The surface we are looking at belongs to holo-[acyl-carrier-protein] synthase from Lachnospiraceae. The part covered by our nanobody is built mostly from helices, which present leucine, methionine and phenylalanine side chains among charged neighbors, together with a loop rich in glycine and other small residues.

Here is the target sequence: MILGIGCDLLEIGRMERLLRRRTGLNRIFTERELSHAAGRSAVLAGDFCVKEALSKAFGTGLSAFSLPEVEVLRDPAGKPYVVLYGRARALYERLGGRRILVSISDTRELVMAQALLEG

And here is the starting nanobody: EVQLVESGGGLVQPGGSLRLSCAASTFNFEFSWLSWVRQAPGKGLEWVATIRAILPYIDYVDSVKGRFTISRDNAKKSLYLQMNSLRAEDTAVYYCAKSMGPYSPPDYRGQGTLVTVSS

Predicted starting complex, target first:
Amino acid sequence: MILGIGCDLLEIGRMERLLRRRTGLNRIFTERELSHAAGRSAVLAGDFCVKEALSKAFGTGLSAFSLPEVEVLRDPAGKPYVVLYGRARALYERLGGRRILVSISDTRELVMAQALLEG
Amino acid sequence: EVQLVESGGGLVQPGGSLRLSCAASTFNFEFSWLSWVRQAPGKGLEWVATIRAILPYIDYVDSVKGRFTISRDNAKKSLYLQMNSLRAEDTAVYYCAKSMGPYSPPDYRGQGTLVTVSS
């Protein structure tokens, strides 16, 4: 059963500007996310879009948990998936979640993510 | 719980200025979409301005651009609206609001503060 769906669209240039400021990245991203991105703003923009999309699928927006509690990773084939911690994990379980599916698409200037919460 | 309390409304002459404040109690205040919306007598809600600190974003409805300035103080968990060059059509109850997106309907809003612009 589908419990929720969310999407987000982000201009990659906004992530580029955040990276130039070099402040607060650890409030958004885990060490694994930062290491995987290796400074590539499009990759981090995609990761951020997944966190935003999932917060909409939960029905809460980003105010309900810390952003690193949703960790966006890639499997060996390059497919994005999420790992949940802390309050994000607790919320997922409270909603009756069984699986989260995510997808990322981008152009040179824009990134989009979708998140689907199954129960 | 989310609690939003507006203040700073009052009677002001056309061309005058007023500063609205909103005290917020919000988990992840910095990650929240915060906005000012207003309701003129006998009208529906109108979105006025939106701000978020993370991936900084500010936008305004066209009718207030150049006259109104939205701002926030993360340490005080406070949202502000500086209103300059006020006009009779700015007369409304102004609400501080929290939402899931920059232009989404409010999830929460305060009780409002009345701004009256008249001679």

All the structures were modeled, so please take every effect on binding as a prediction rather than a measurement. Residues are numbered sequentially along each chain, without an antibody numbering scheme.

At the start, the binder's CDR1 lay against the target's stretch from Leu62 to Leu67 and formed a salt bridge to target Arg27. CDR2 reached the target's Leu18, Phe48 and Glu52, while CDR3 met the target loop around Gly59 and Thr60. Each variant was made from the current lead, meaning the best design up to that point, and compared with it.

We begin in CDR2 with L55F, which scored above the starting design. Leucine had rested against the target's Leu10, Arg14, Met15, Leu18 and Phe48, with a backbone hydrogen bond to Arg14. Phenylalanine kept all of these partners, and its larger ring probably filled this mostly hydrophobic patch better. Nearby, binder Arg52 no longer sat close to the like charge of target Arg14, binder Ile54 traded target Ile28 for Leu18, and binder Phe31 picked up target Ile28 and Leu62. This variant became the current lead.

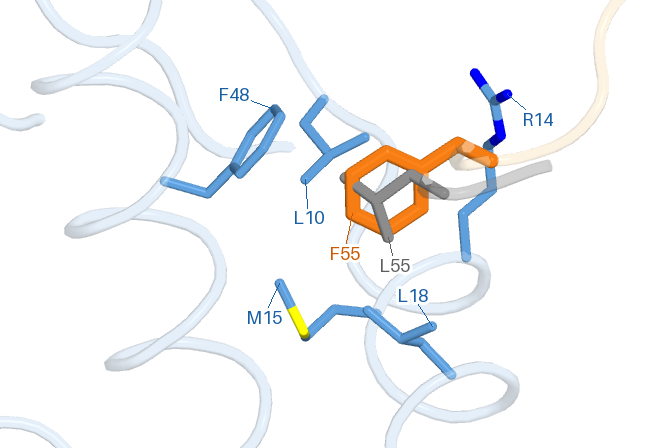
L55F is shown with the old side chain in gray, the new one in orange, and target Leu10, Arg14, Met15, Leu18 and Phe48 in blue. The close-ups each come from a single predicted structure, whose polar contacts are dashed; the text goes by what most predictions agree on, which may be fewer bonds.

In CDR1, F27L/W33R was predicted to be very harmful. Binder Phe27 had leaned on the target's Ser63, Phe65, Ser66 and Arg87, whereas binder Trp33 only grazed target Glu52. The variant could not be placed reliably on the target, so there were no new contacts to read, and neither mutation could be singled out.

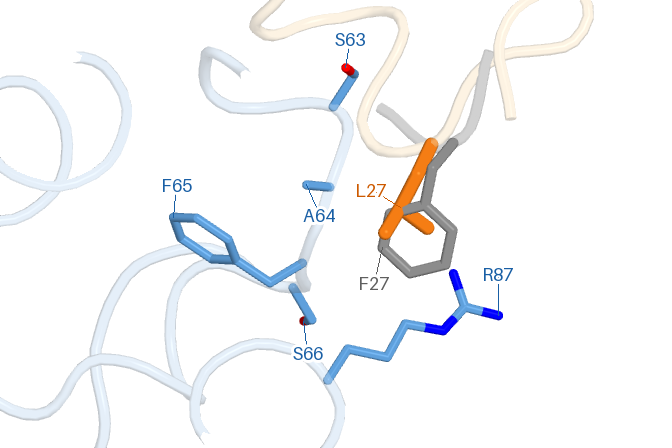
F27L is shown beside target Ser63, Ala64, Phe65, Ser66 and Arg87.

With E30Q/W33P, predicted affinity decreased sharply. Binder Glu30 had formed the salt bridge to target Arg27, a charge pairing that neutral glutamine cannot supply. Proline at position 33 may also have distorted CDR1 by restricting its backbone. Both explanations remained guesses, since no dependable complex emerged.

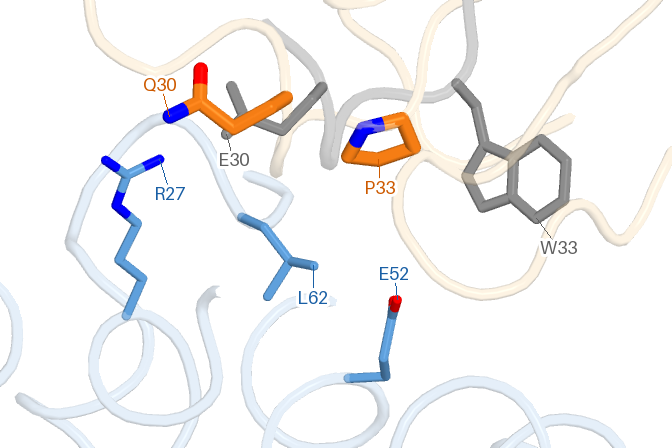
E30Q/W33P is shown with target Arg27, Glu52 and Leu62.

The variant F27L/I54K scored far below the current lead. It shrank the binder side chain next to target Phe65 and replaced Ile54, which had touched target Leu18, with a charged lysine. A charge beside that hydrophobic patch could well be costly, although the model gave no trustworthy arrangement in which to check.

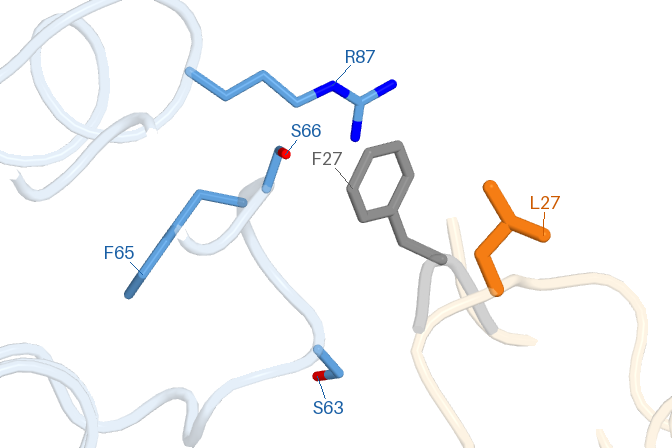
F27L is shown near target Ser63, Phe65, Ser66 and Arg87, with the variant laid onto the earlier design's pose.

The single mutation F55V made the nanobody much less likely to bind, by the model. The ring had spanned the target patch from Leu10 to Phe48, and with valine the binder's placement became uncertain. Valine is shorter than either phenylalanine or the original leucine, so it presumably could not reach as far in.

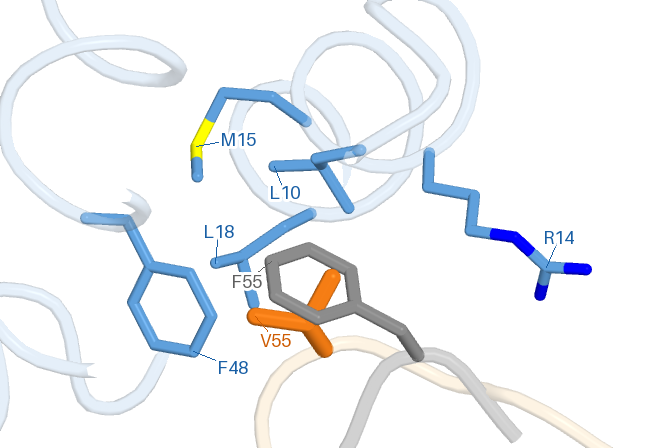
F55V is shown among target Leu10, Arg14, Met15, Leu18 and Phe48.

Staying in CDR2, R52Q/F55Y brought a large decrease in predicted affinity. Glutamine removed the charge with which binder Arg52 had paired with target Glu52, while tyrosine added a polar hydroxyl to a ring that had sat in greasy surroundings. Either could have hurt, and there was no convincing structure to help separate them.

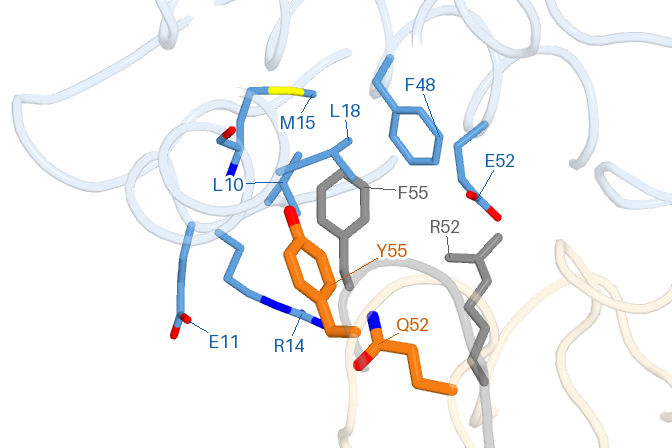
R52Q/F55Y is overlaid on the earlier design's pose, with target residues including Glu11, Arg14, Phe48 and Glu52.

R52Y/D107E was predicted to be strongly harmful and left the binding geometry unresolved. Binder Asp107, in CDR3, had only brushed target Gly59 and Thr60, and glutamate preserved its charge. That made the loss of the salt bridge from binder Arg52 the likelier cause, though this pair alone could not establish it.

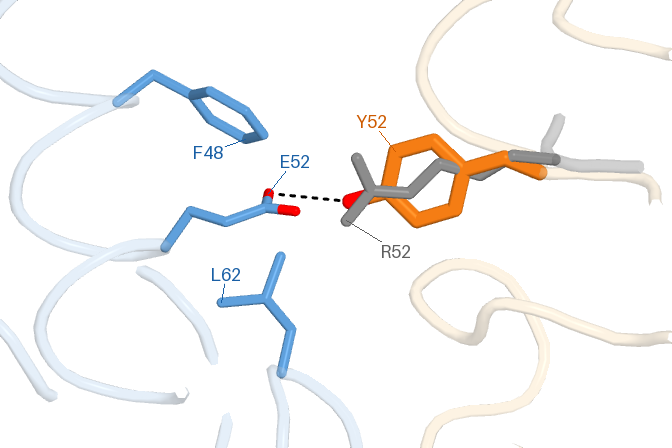
R52Y is shown with target Phe48, Glu52 and Leu62.

Back in CDR1, F31I scored below the current lead. Binder Phe31 had nestled against the target's Ile28, Leu62 and Leu67, and the isoleucine variant could not be positioned with confidence. Because isoleucine is also hydrophobic, the result suggested that the ring's reach or flat shape mattered here.

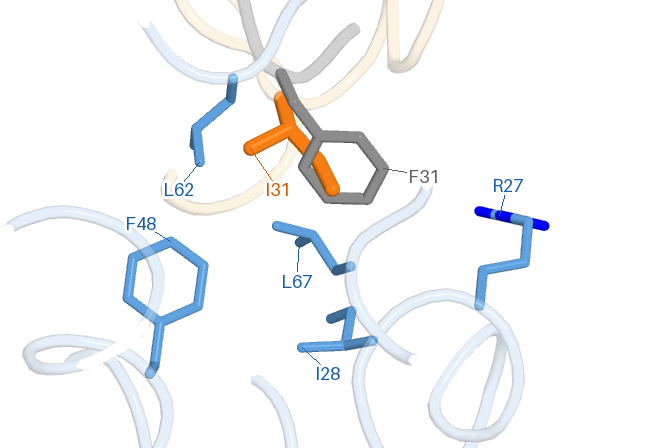
F31I is shown among target Arg27, Ile28, Phe48, Leu62 and Leu67.

The model rated R52L/F55L far less likely to bind and found no clear placement for it. This variant returned position 55 to the less favored leucine and also gave up the salt bridge to target Glu52. A hydrophobic side chain has no charge to offer that carboxylate, so both mutations may have contributed.

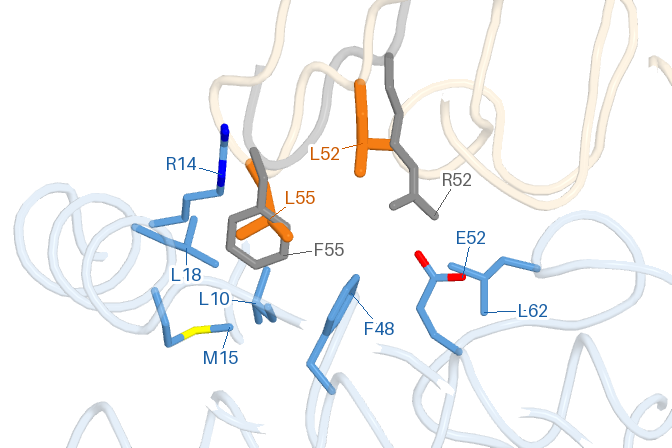
R52L/F55L is shown with target residues including Leu10, Met15, Leu18, Phe48 and Glu52.

When R52G was made alone, predicted affinity decreased steeply. Glycine removed the whole side chain that had reached target Glu52, and no reliable complex remained. Here the effect belonged to binder position 52. The lost salt bridge was the natural explanation, although glycine may also have loosened CDR2.

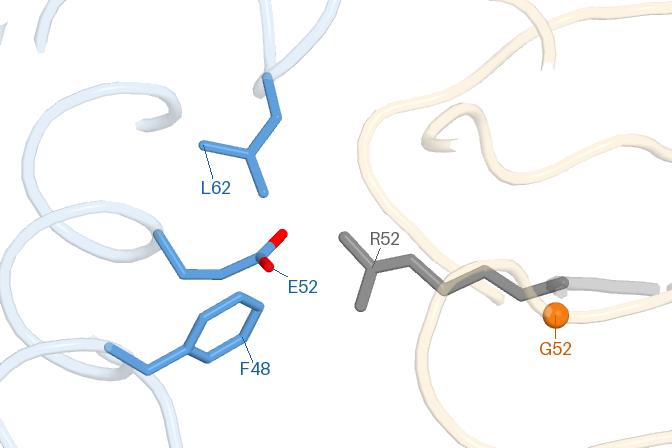
R52G is laid onto the earlier design's pose beside target Phe48, Glu52 and Leu62.

Next, F31N/I54Y scored far below the current lead. Small, polar asparagine replaced the ring that had met target Ile28, Leu62 and Leu67, and bulky tyrosine replaced the isoleucine beside target Leu18. Lost packing at one site and crowding at the other were both plausible, but the modeled placement was too uncertain to say.

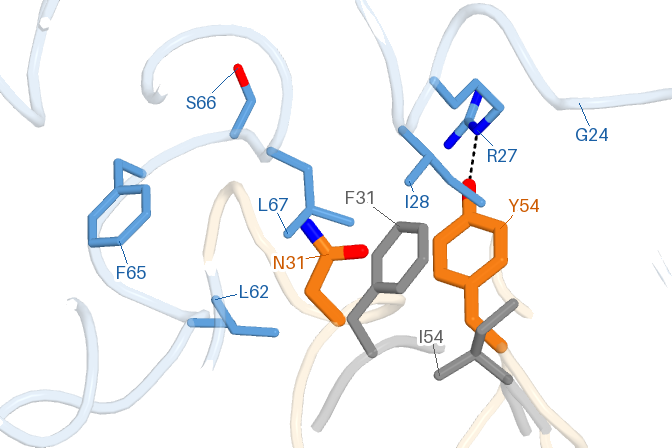
F31N/I54Y is shown with target residues including Arg27, Ile28, Leu62 and Leu67.

In CDR3, M100S was predicted to be very harmful. Binder Met100 had stretched along the target's Lys56, Gly59, Thr60 and Gly61, and the serine variant had no well-defined position on the target. Glycines leave the backbone exposed, where a long, flexible side chain can lie closely against it. Serine was probably too short and polar to do that.

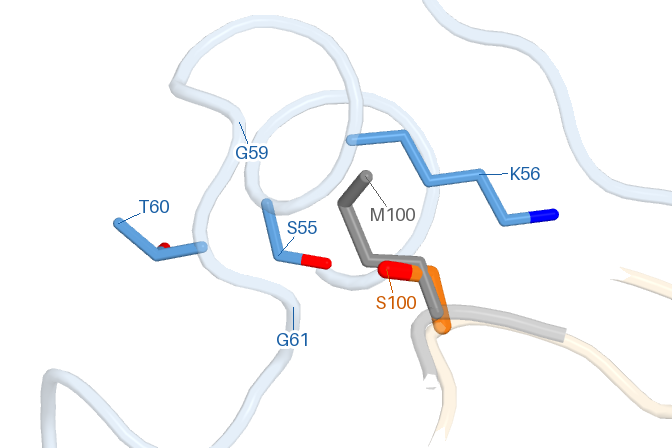
M100S is shown beside target Ser55, Lys56, Gly59, Thr60 and Gly61.

With F27L/K98R, predicted affinity increased. Binder Leu27 kept target Ser63 and Phe65 but let go of Ser66 and Arg87, and binder Phe31 lost target Leu62. In CDR3, Lys98 had hydrogen bonded to the backbone of target Thr60 and rested against target Ser63. Arginine retained the backbone bond and also hydrogen bonded to Ser63, as its broad guanidinium group is well suited to do. That may explain the gain, but neither mutation was tested alone. The result also made W33R and I54K the stronger suspects in the earlier pairs containing F27L. Both F27L and K98R joined L55F in the current lead.

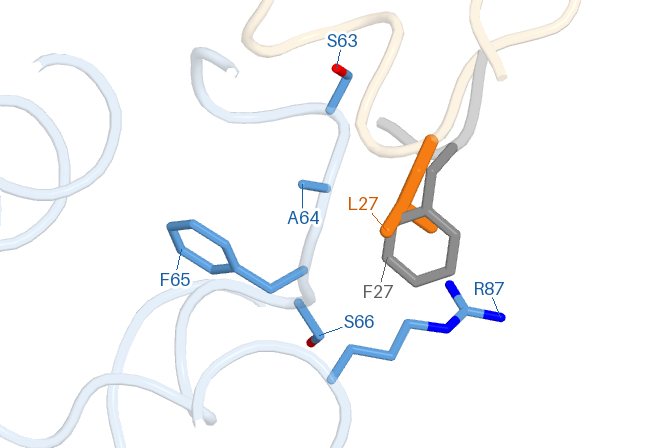
F27L is shown against target Ser63, Ala64, Phe65, Ser66 and Arg87.

The CDR2 mutation P56H was predicted to be helpful. Proline had made a backbone hydrogen bond to target Arg14, whereas histidine only skimmed target Arg14 and Arg21, so its own contacts did not explain the gain. Around it, however, binder Arg52 and Ile54 both came to rest on target Phe48, and binder Tyr57 gained a hydrogen bond to target Arg14. Removing the rigid proline perhaps let the loop settle more closely. P56H was carried forward.

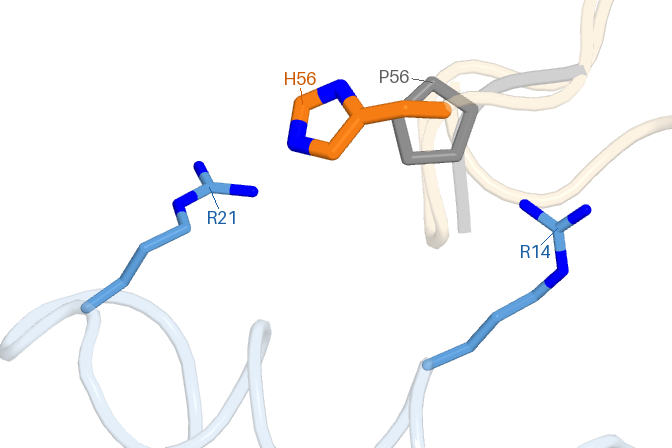
P56H is shown with target Arg14 and Arg21.

On that background, F55I scored far below the current lead. Isoleucine kept the packing and backbone hydrogen bond with target Arg14 but lost target Leu10, Met15, Leu18 and Phe48. Binder Tyr57 also lost its hold on target Arg14. New contacts from binder Ile54 to target Met15, and from binder His56 to target Arg17, did not compensate. Like valine, isoleucine branches right next to the backbone, while leucine and phenylalanine carry their bulk farther out, which seemed to be what this patch required.

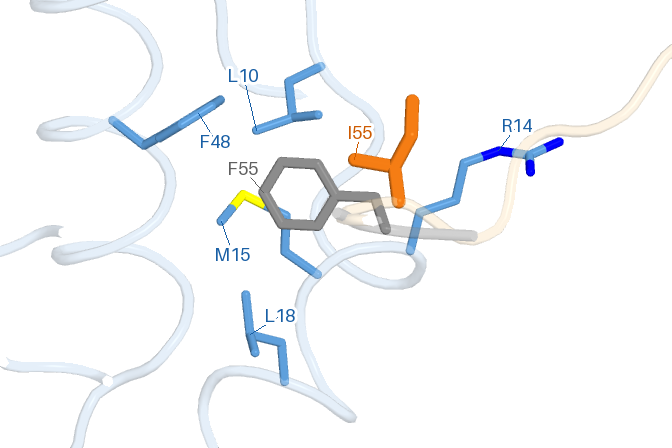
F55I is shown among target Leu10, Arg14, Met15, Leu18 and Phe48.

By the model, R52Q/M100Y was much less likely to bind. Arginine had engaged target Glu52 and Phe48, but glutamine made no lasting contact. Binder Ile54 lost target Phe48 while gaining a backbone hydrogen bond to target Arg21, and binder Tyr57 lost its hydrogen bond to target Arg14. Tyrosine at position 100 hydrogen bonded to the backbone of target Gly59 and Thr60 and lay against Thr60 and Gly61, but no longer packed against Lys56 or Gly59. Given the result for R52G, losing the arginine probably accounted for much of the drop, and tyrosine's own effect remained unknown.

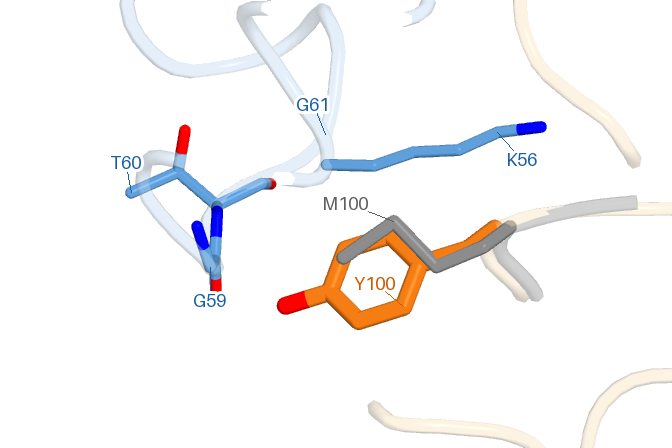
M100Y is shown beside target Lys56, Gly59, Thr60 and Gly61.

M100L was predicted to be harmless, scoring about level with the current lead. Where methionine had packed along the target loop, leucine made only light contact with target Glu52, Lys56, Thr60 and Gly61, and binder His56 settled against target Arg21. Set beside the serine result, this suggested that a sizable nonpolar side chain mattered more than its exact fit. The current lead kept methionine.

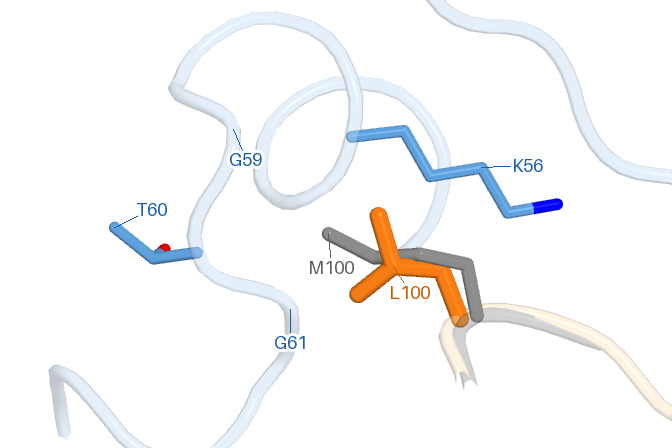
M100L is shown with target Lys56, Gly59, Thr60 and Gly61.

The best design overall therefore carried F27L/L55F/P56H/K98R. It scored far above the starting nanobody, and its interface was predicted with moderate confidence.

Here is its sequence: EVQLVESGGGLVQPGGSLRLSCAASTLNFEFSWLSWVRQAPGKGLEWVATIRAIFHYIDYVDSVKGRFTISRDNAKKSLYLQMNSLRAEDTAVYYCARSMGPYSPPDYRGQGTLVTVSS

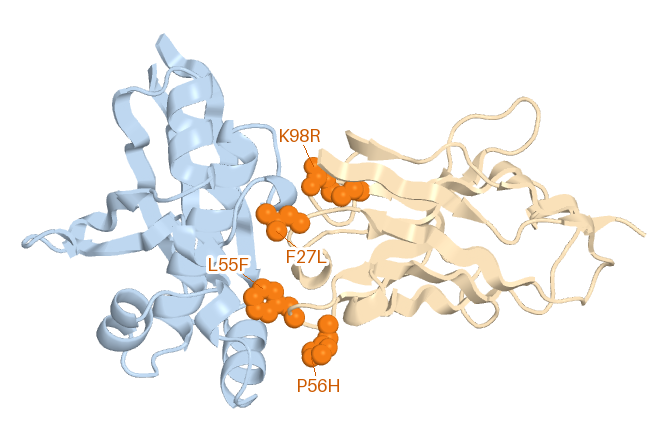
The whole final complex is shown with the target in pale blue, the binder in pale orange, and the side chains of F27L/L55F/P56H/K98R as orange spheres.

So what did this target want from a binder? Above all, the predictions favored a CDR2 with phenylalanine at position 55, reaching into the target patch of Leu10, Met15, Leu18 and Phe48, and arginine at 52, paired with target Glu52. Histidine was preferred to proline at 56, with binder Ile54 adding hydrophobic packing and binder Tyr57 hydrogen bonding to target Glu11 and Arg14. In CDR3, they favored methionine or leucine at 100, and arginine at 98 when accompanied by leucine at 27 in CDR1. They also favored keeping the ring of binder Phe31. Binder Asn28 bonded to the target backbone and binder Glu30 paired with target Arg27, though neither was tested alone.

The clearest things to avoid, by these predictions, were valine or isoleucine at 55, isoleucine at 31, serine at 100 and giving up the arginine at 52. Replacing binder Trp33, or putting lysine or tyrosine at 54, also looked risky, but that evidence came only from paired mutations.